Scientist: What is the target, and where does the antibody sit on it?

Colleague: It is cyclic pyranopterin monophosphate synthase. The modelled site centres on a helix and the loop that follows it.

Scientist: Here is the target sequence: MAGGGPERDQDHLTHLDASGSASMVDVGDKAVTRRSATVTGEVKMHADTLALILSGNAKKGDVIATARIAGIMAAKRTHELIPLCHPLLLSKISVDIEPDHALPGLKVSATATVTGQTGVEMEAMTACSVACLTIYDMAKAVDRGMEIGRIHLAEKLGGRSGHYVAGPENAPKEP

And here is the starting antibody Fv, with its heavy and light variable domains: VH: QVQLVQSGAEVKKPGASVKVSCKASGYTNKNVLIHWVRQAPGQGLEWMGYILINPPLKKYNEKFKGKATMTSDTSASTAYMELSSLRSDDTAVYYCARLRKFEIAFAYWGQGTTVTVSS VL: DIVMTQSPSTLSASVGDRVTITCKASQSIDDNVAWYQQKPGKAPKLLISDATSLESGVPSRFSGSGSGTEFTLTISSLQPDDFATYFCQQDDILRATFGQGTKLEIK

Structure prediction before any mutation:
Amino acid sequence: MAGGGPERDQDHLTHLDASGSASMVDVGDKAVTRRSATVTGEVKMHADTLALILSGNAKKGDVIATARIAGIMAAKRTHELIPLCHPLLLSKISVDIEPDHALPGLKVSATATVTGQTGVEMEAMTACSVACLTIYDMAKAVDRGMEIGRIHLAEKLGGRSGHYVAGPENAPKEP
Amino acid sequence: QVQLVQSGAEVKKPGASVKVSCKASGYTNKNVLIHWVRQAPGQGLEWMGYILINPPLKKYNEKFKGKATMTSDTSASTAYMELSSLRSDDTAVYYCARLRKFEIAFAYWGQGTTVTVSS
Amino acid sequence: DIVMTQSPSTLSASVGDRVTITCKASQSIDDNVAWYQQKPGKAPKLLISDATSLESGVPSRFSGSGSGTEFTLTISSLQPDDFATYFCQQDDILRATFGQGTKLEIK
Repeated sequence: MAGGGPERDQDHLTHLDASGSASMVDVGDKAVTRRSATVTGEVKMHADTLALILSGNAKKGDVIATARIAGIMAAKRTHELIPLCHPLLLSKISVDIEPDHALPGLKVSATATVTGQTGVEMEAMTACSVACLTIYDMAKAVDRGMEIGRIHLAEKLGGRSGHYVAGPENAPKEP
Repeated sequence: QVQLVQSGAEVKKPGASVKVSCKASGYTNKNVLIHWVRQAPGQGLEWMGYILINPPLKKYNEKFKGKATMTSDTSASTAYMELSSLRSDDTAVYYCARLRKFEIAFAYWGQGTTVTVSS
Repeated sequence: DIVMTQSPSTLSASVGDRVTITCKASQSIDDNVAWYQQKPGKAPKLLISDATSLESGVPSRFSGSGSGTEFTLTISSLQPDDFATYFCQQDDILRATFGQGTKLEIK
């Protein structure tokens, strides 16, 4: 039987060669594994804004709880926002938001987990980003100068690359 | 049923110090933010600062830096304000006050603590 | 800091009168104004928040208005219980500033 092996894993990408003709790219087999990604980011704000959020006195409601939910919901809809991302059946998504008094502000950490053939970096990125946007939106009336920043892949487990942990050289750099 | 109960009146001599307490009760929320406001005899209200009891975060009105020290005891849901190097112009009623959840006006006030500084 | 200037400092009125107390902010503060009533020997009592929102349990003869830099407290028909000192207050990210107060006295 001539067709068995190559056909089962042919998610083919069409590319233009040097002549402009379309061609098939052999993508090889990807193992189904448990994969996770953790993305971290931060929202810098005045210390008084942080106190307002932590005390539960912000007029728009519970900022941290709302941002956590918004991030989790957004991760599940990553394929709707990022054009080349396919829908994934996530096994777990978590968003943790902690105060950082030295920043001052809020540190956001999003972790996504799947069992599948594709990593979850973009789902974790989307969760973290939308959580940060929600923090900004809910407190912008009192602090329009808040800064969202340092959103980056902090840790990745599973897949072909194995274990990845960001070092100082992989962190966002100051200009 | 939300209550702020302050410590009793104090009479002090110049150069002494005093520590006023404000106990928050009537709910189970640990994220209590307490403001301190003073009122000298016959005068208006003057904001002194705030302290978030847990986690501790505080801000002083610059006028009272060095005079007032705010601290807290999370297990007792109590805020403290210590006034040091007392002078006669520190004679005032000292109030603690609190915001209602999702609000920024002072909905709850302690009964006030009168501090009298006289020689 | 934002300065809150109240006027008048003292107001004499009779039971049944309509009275108005004004508070001016040194810069625009949207509707971030509260009004308090204080009787001798007592803590201040919140009357109005967000310039116009009446606190639960406060009689409907009290009302607040204004936005931006000028705010008013109005008592539509003065009652004996209303003779007290009134303060406006603004909030700038948890930093409070009070007006100097208006003493409302019986004529």

How should I read the comparisons?

Colleague: Every structure and binding outcome here is computed, not measured. Numbering is sequential along each chain rather than by an antibody scheme. Each mutant is compared with its parent, the best design so far.

Scientist: What happens with heavy F102V?

Colleague: Heavy F102, in CDR-H3, rests against target G61 and D62 and forms a backbone-to-backbone hydrogen bond with target G56. The mutant is predicted to bind worse. It has no reliable pose, so its contacts are unknown, but valine may be too short to cover that loop.

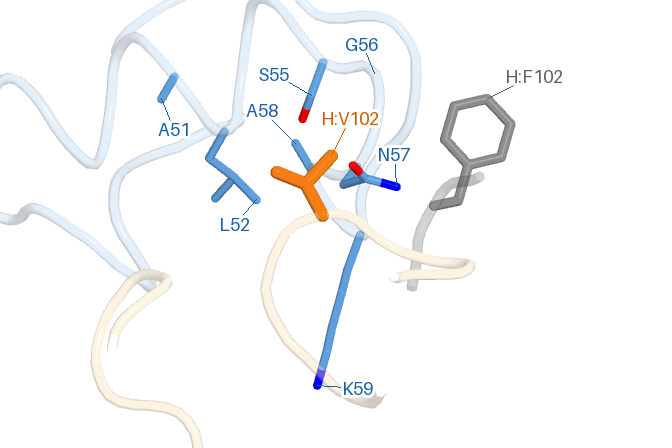
Heavy F102V is overlaid on the parent's pose near target G56, N57 and K59, with the old side chain gray, the new one orange and target residues blue. Only one of the repeated predictions is pictured each time, with dashes for its possible hydrogen bonds; only those that persist from model to model count as bonds in the text.

Scientist: And heavy L33Q, in CDR-H1?

Colleague: The leucine touches S55 on the target helix. Glutamine is computed to be unfavorable. The antibody cannot be placed with confidence; perhaps a flexible, polar amide is costly to bury here.

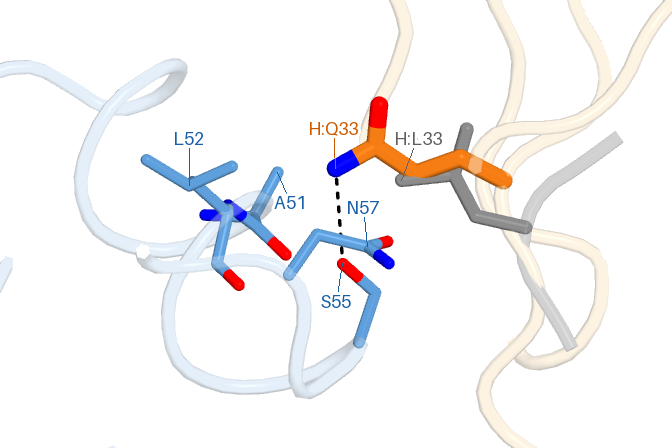
Heavy L33Q is shown with target A51, L52, S55 and N57.

Scientist: What about light N32W?

Colleague: This CDR-L1 asparagine hydrogen-bonds to target K59. Predicted binding is reduced, and the pose is uncertain. Tryptophan is much larger and lacks the side-chain oxygen that accepts a bond from lysine, either of which could matter.

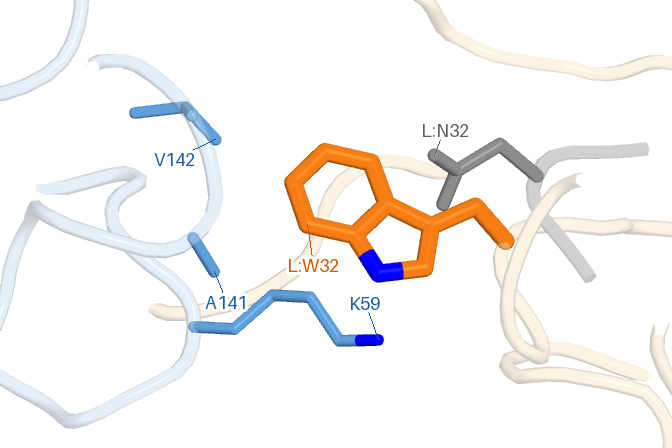
Light N32W appears beside target K59, A141 and V142.

Scientist: How does heavy F102L fare?

Colleague: It replaces the ring lying on target G61 and D62, and it is predicted to bind worse. No dependable pose emerges. Since leucine is also hydrophobic, that property alone seems insufficient here.

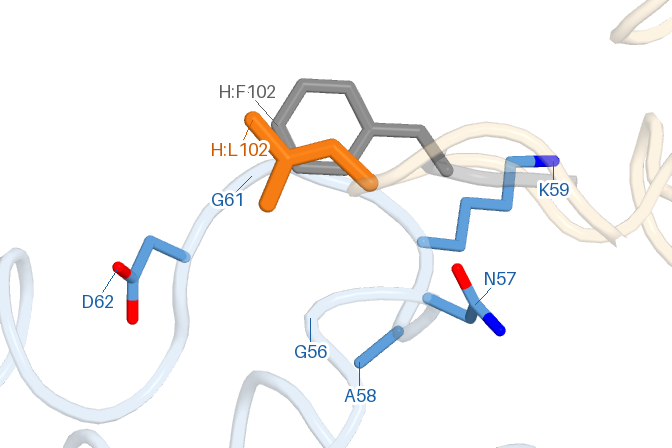
Heavy F102L is drawn with the target loop, including G56, G61 and D62.

Scientist: What does heavy L57F do?

Colleague: Heavy L57, in CDR-H2, contacts target A51 and H101. Predicted binding is essentially unchanged. Phenylalanine keeps target A51 and trades H101 for A47, plausibly an even exchange. The parent retains leucine.

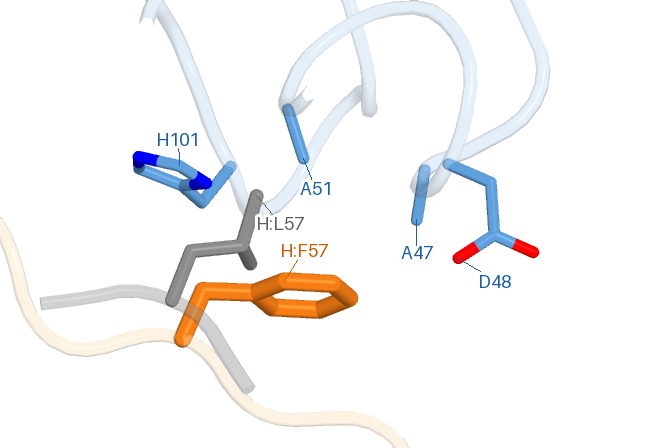
Heavy L57F is shown among target A47, D48, A51 and H101.

Scientist: And heavy F102G?

Colleague: This removes the side chain that meets target G61 and D62. The mutation is computed to be unfavorable, with no trustworthy pose. Glycine could in principle keep the backbone bond to target G56, but it offers little packing surface and may loosen CDR-H3.

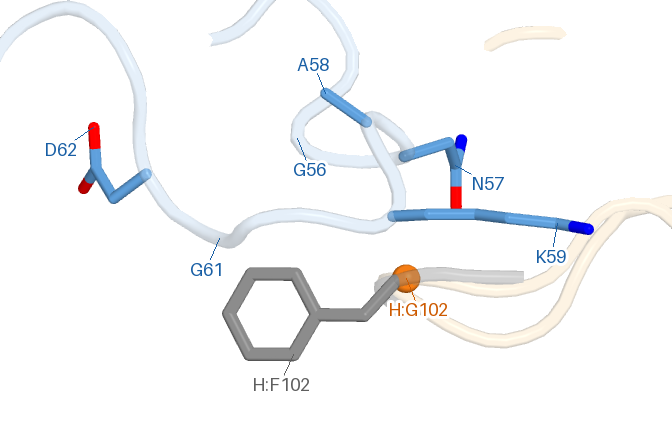
Heavy F102G appears near target G56, G61 and D62.

Scientist: What about heavy Y50H, in CDR-H2?

Colleague: The tyrosine hydrogen-bonds to target D48 and leans on A51. With histidine, predicted binding is reduced. The placement is too uncertain to read contacts, though the shorter side chain may fail to reach the aspartate.

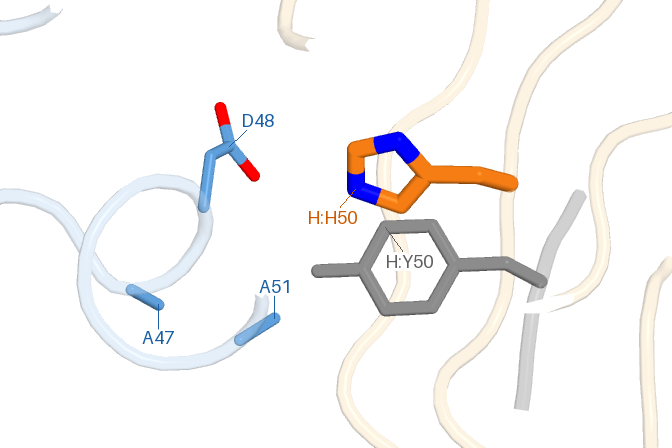
Heavy Y50H is drawn with target A47, D48 and A51.

Scientist: How does heavy N31Y compare?

Colleague: This CDR-H1 asparagine only grazes target L54 and S55. The mutant is predicted to bind far better and becomes the parent. Tyrosine packs against target L54, although heavy L52 loses touch with target S55. The gain probably comes from a broad ring covering a hydrophobic side chain that asparagine leaves exposed.

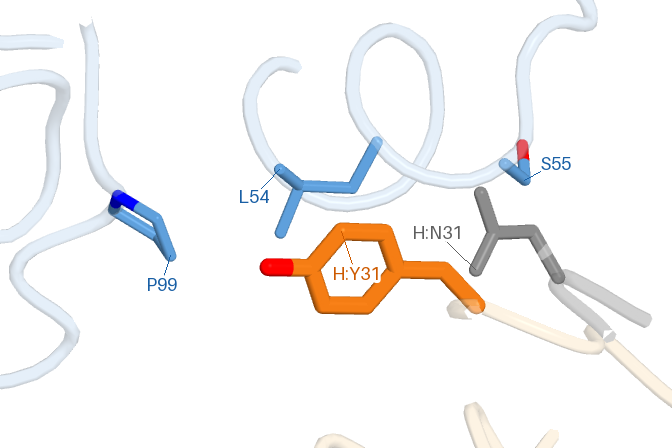
Heavy N31Y is shown beside target L54, S55 and P99.

Scientist: On that parent, what does heavy L33I do?

Colleague: Heavy L33 now contacts target A51 as well as S55. Isoleucine is computed to be unfavorable. It touches the same residues, but heavy L52 loses its contact with target L54. Branching nearer the backbone may disturb neighbouring packing. Taken with glutamine, this suggests that leucine's shape matters.

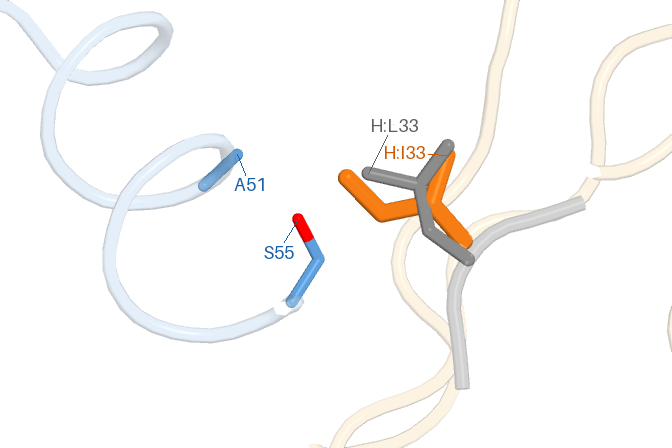
Heavy L33I appears with target A51 and S55.

Scientist: And heavy F102L, with heavy Y31 in place?

Colleague: The parent's phenylalanine still lies on target G61 and D62 and bonds to the G56 backbone. Predicted binding is again reduced. Leucine keeps target G56 and G61 but misses D62. Elsewhere, heavy N29 gains a hydrogen bond to the backbone of target L54, and heavy P55 meets that same residue. These additions apparently cannot make up for the ring.

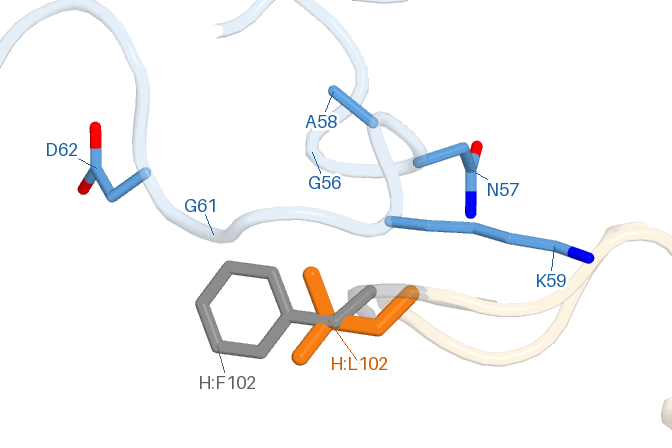
Heavy F102L is shown near target G56, K59, G61 and D62.

Scientist: What happens with heavy L99A?

Colleague: This CDR-H3 leucine sits against target N57. Predicted binding is improved, so alanine is carried forward. It scarcely reaches target N57, but the backbone of heavy E103 now hydrogen-bonds with that residue, including its backbone, and heavy L52 regains target S55. A smaller side chain probably lets the loops settle closer together.

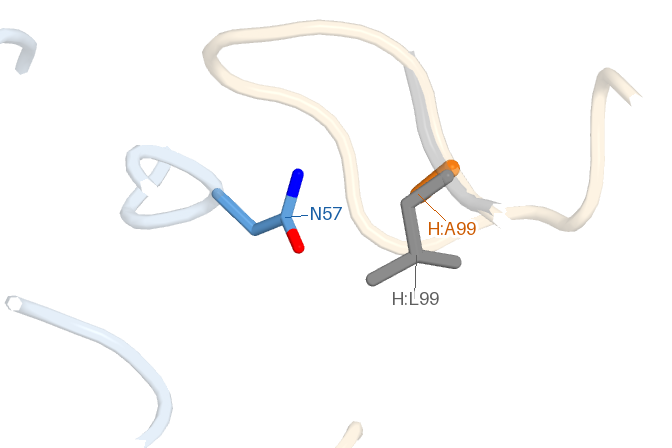
Heavy L99A is drawn beside target N57.

Scientist: And nearby, heavy K101D?

Colleague: The lysine just brushes target G56 and N57. This mutant is predicted to bind worse. Aspartate skims those residues and target S55, and heavy P55 gains contact with target L54, but the backbone-to-backbone bond between heavy E103 and target N57 disappears. The shorter, oppositely charged residue may shift CDR-H3, so even a position with little direct contact can matter.

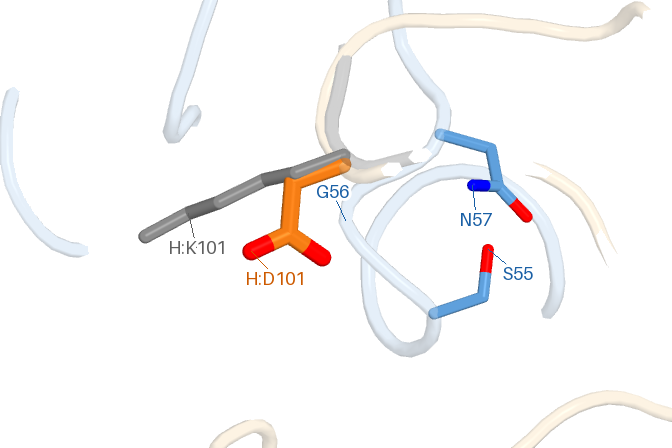
Heavy K101D appears with target S55, G56 and N57.

Scientist: What about heavy P55F?

Colleague: The proline, in CDR-H2, touches target H101. The mutation is computed to be favorable and joins the parent. Phenylalanine reaches target L50, L54, P99, D100 and H101. Heavy P56 picks up target H101 as heavy L57 releases it, heavy I104 gains target L52, and heavy L33 loses target A51. The ring likely helps by filling a partly hydrophobic space between the helix and a neighbouring strand.

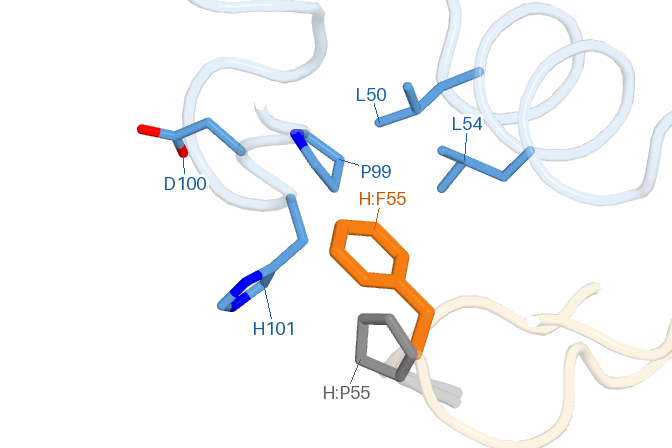
Heavy P55F is shown among target L50, L54, P99, D100 and H101.

Scientist: How does heavy F102Y fare?

Colleague: The phenylalanine has its usual contacts with target G56, G61 and D62. Predicted binding is about the same, and the parent stays. Tyrosine preserves those contacts, though light I93 loses target D48 and V142. Given the valine, leucine and glycine mutants, an aromatic ring appears to be the important feature.

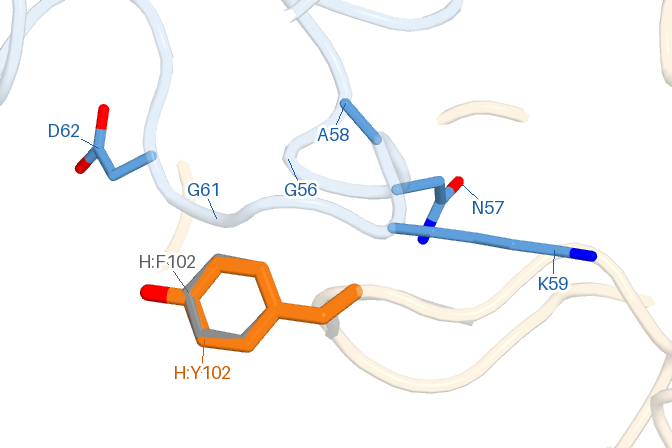
Heavy F102Y is drawn near target G56, G61 and D62.

Scientist: Which design is best overall?

Colleague: The one combining heavy N31Y, L99A and P55F. It is predicted to bind far better than the start, with a confidently modelled interface. Its sequence is: VH: QVQLVQSGAEVKKPGASVKVSCKASGYTNKYVLIHWVRQAPGQGLEWMGYILINFPLKKYNEKFKGKATMTSDTSASTAYMELSSLRSDDTAVYYCARARKFEIAFAYWGQGTTVTVSS VL: DIVMTQSPSTLSASVGDRVTITCKASQSIDDNVAWYQQKPGKAPKLLISDATSLESGVPSRFSGSGSGTEFTLTISSLQPDDFATYFCQQDDILRATFGQGTKLEIK

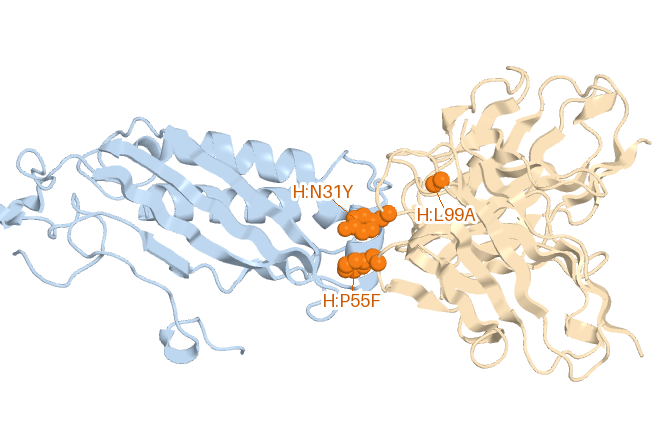
The whole final complex shows the target in pale blue and the antibody in pale orange, with side chains that differ from the start as orange spheres.

Scientist: So what does this target want from a binder?

Colleague: The predictions favor aromatic cover around target L54, from tyrosine at heavy 31 and phenylalanine at heavy 55, which also reaches target P99 through H101. Along the helix, they favor leucine at heavy 33 against target S55 and tyrosine at heavy 50 bonding to target D48. Heavy 57 accepts leucine or phenylalanine.

At the target loop, they favor phenylalanine or tyrosine at heavy 102, a small residue at heavy 99 that seems to make room for backbone bonds to target N57, and asparagine at light 32 facing target K59. The model also includes salt bridges from heavy K59 to target D48 and from light D50 to target K59, plus hydrophobic packing by heavy L52 and I104 and light I93 and L94, though no mutant tests these.

The predictions argue against losing the ring at heavy 102, and against glutamine or isoleucine at heavy 33, histidine at heavy 50, aspartate at heavy 101 and tryptophan at light 32.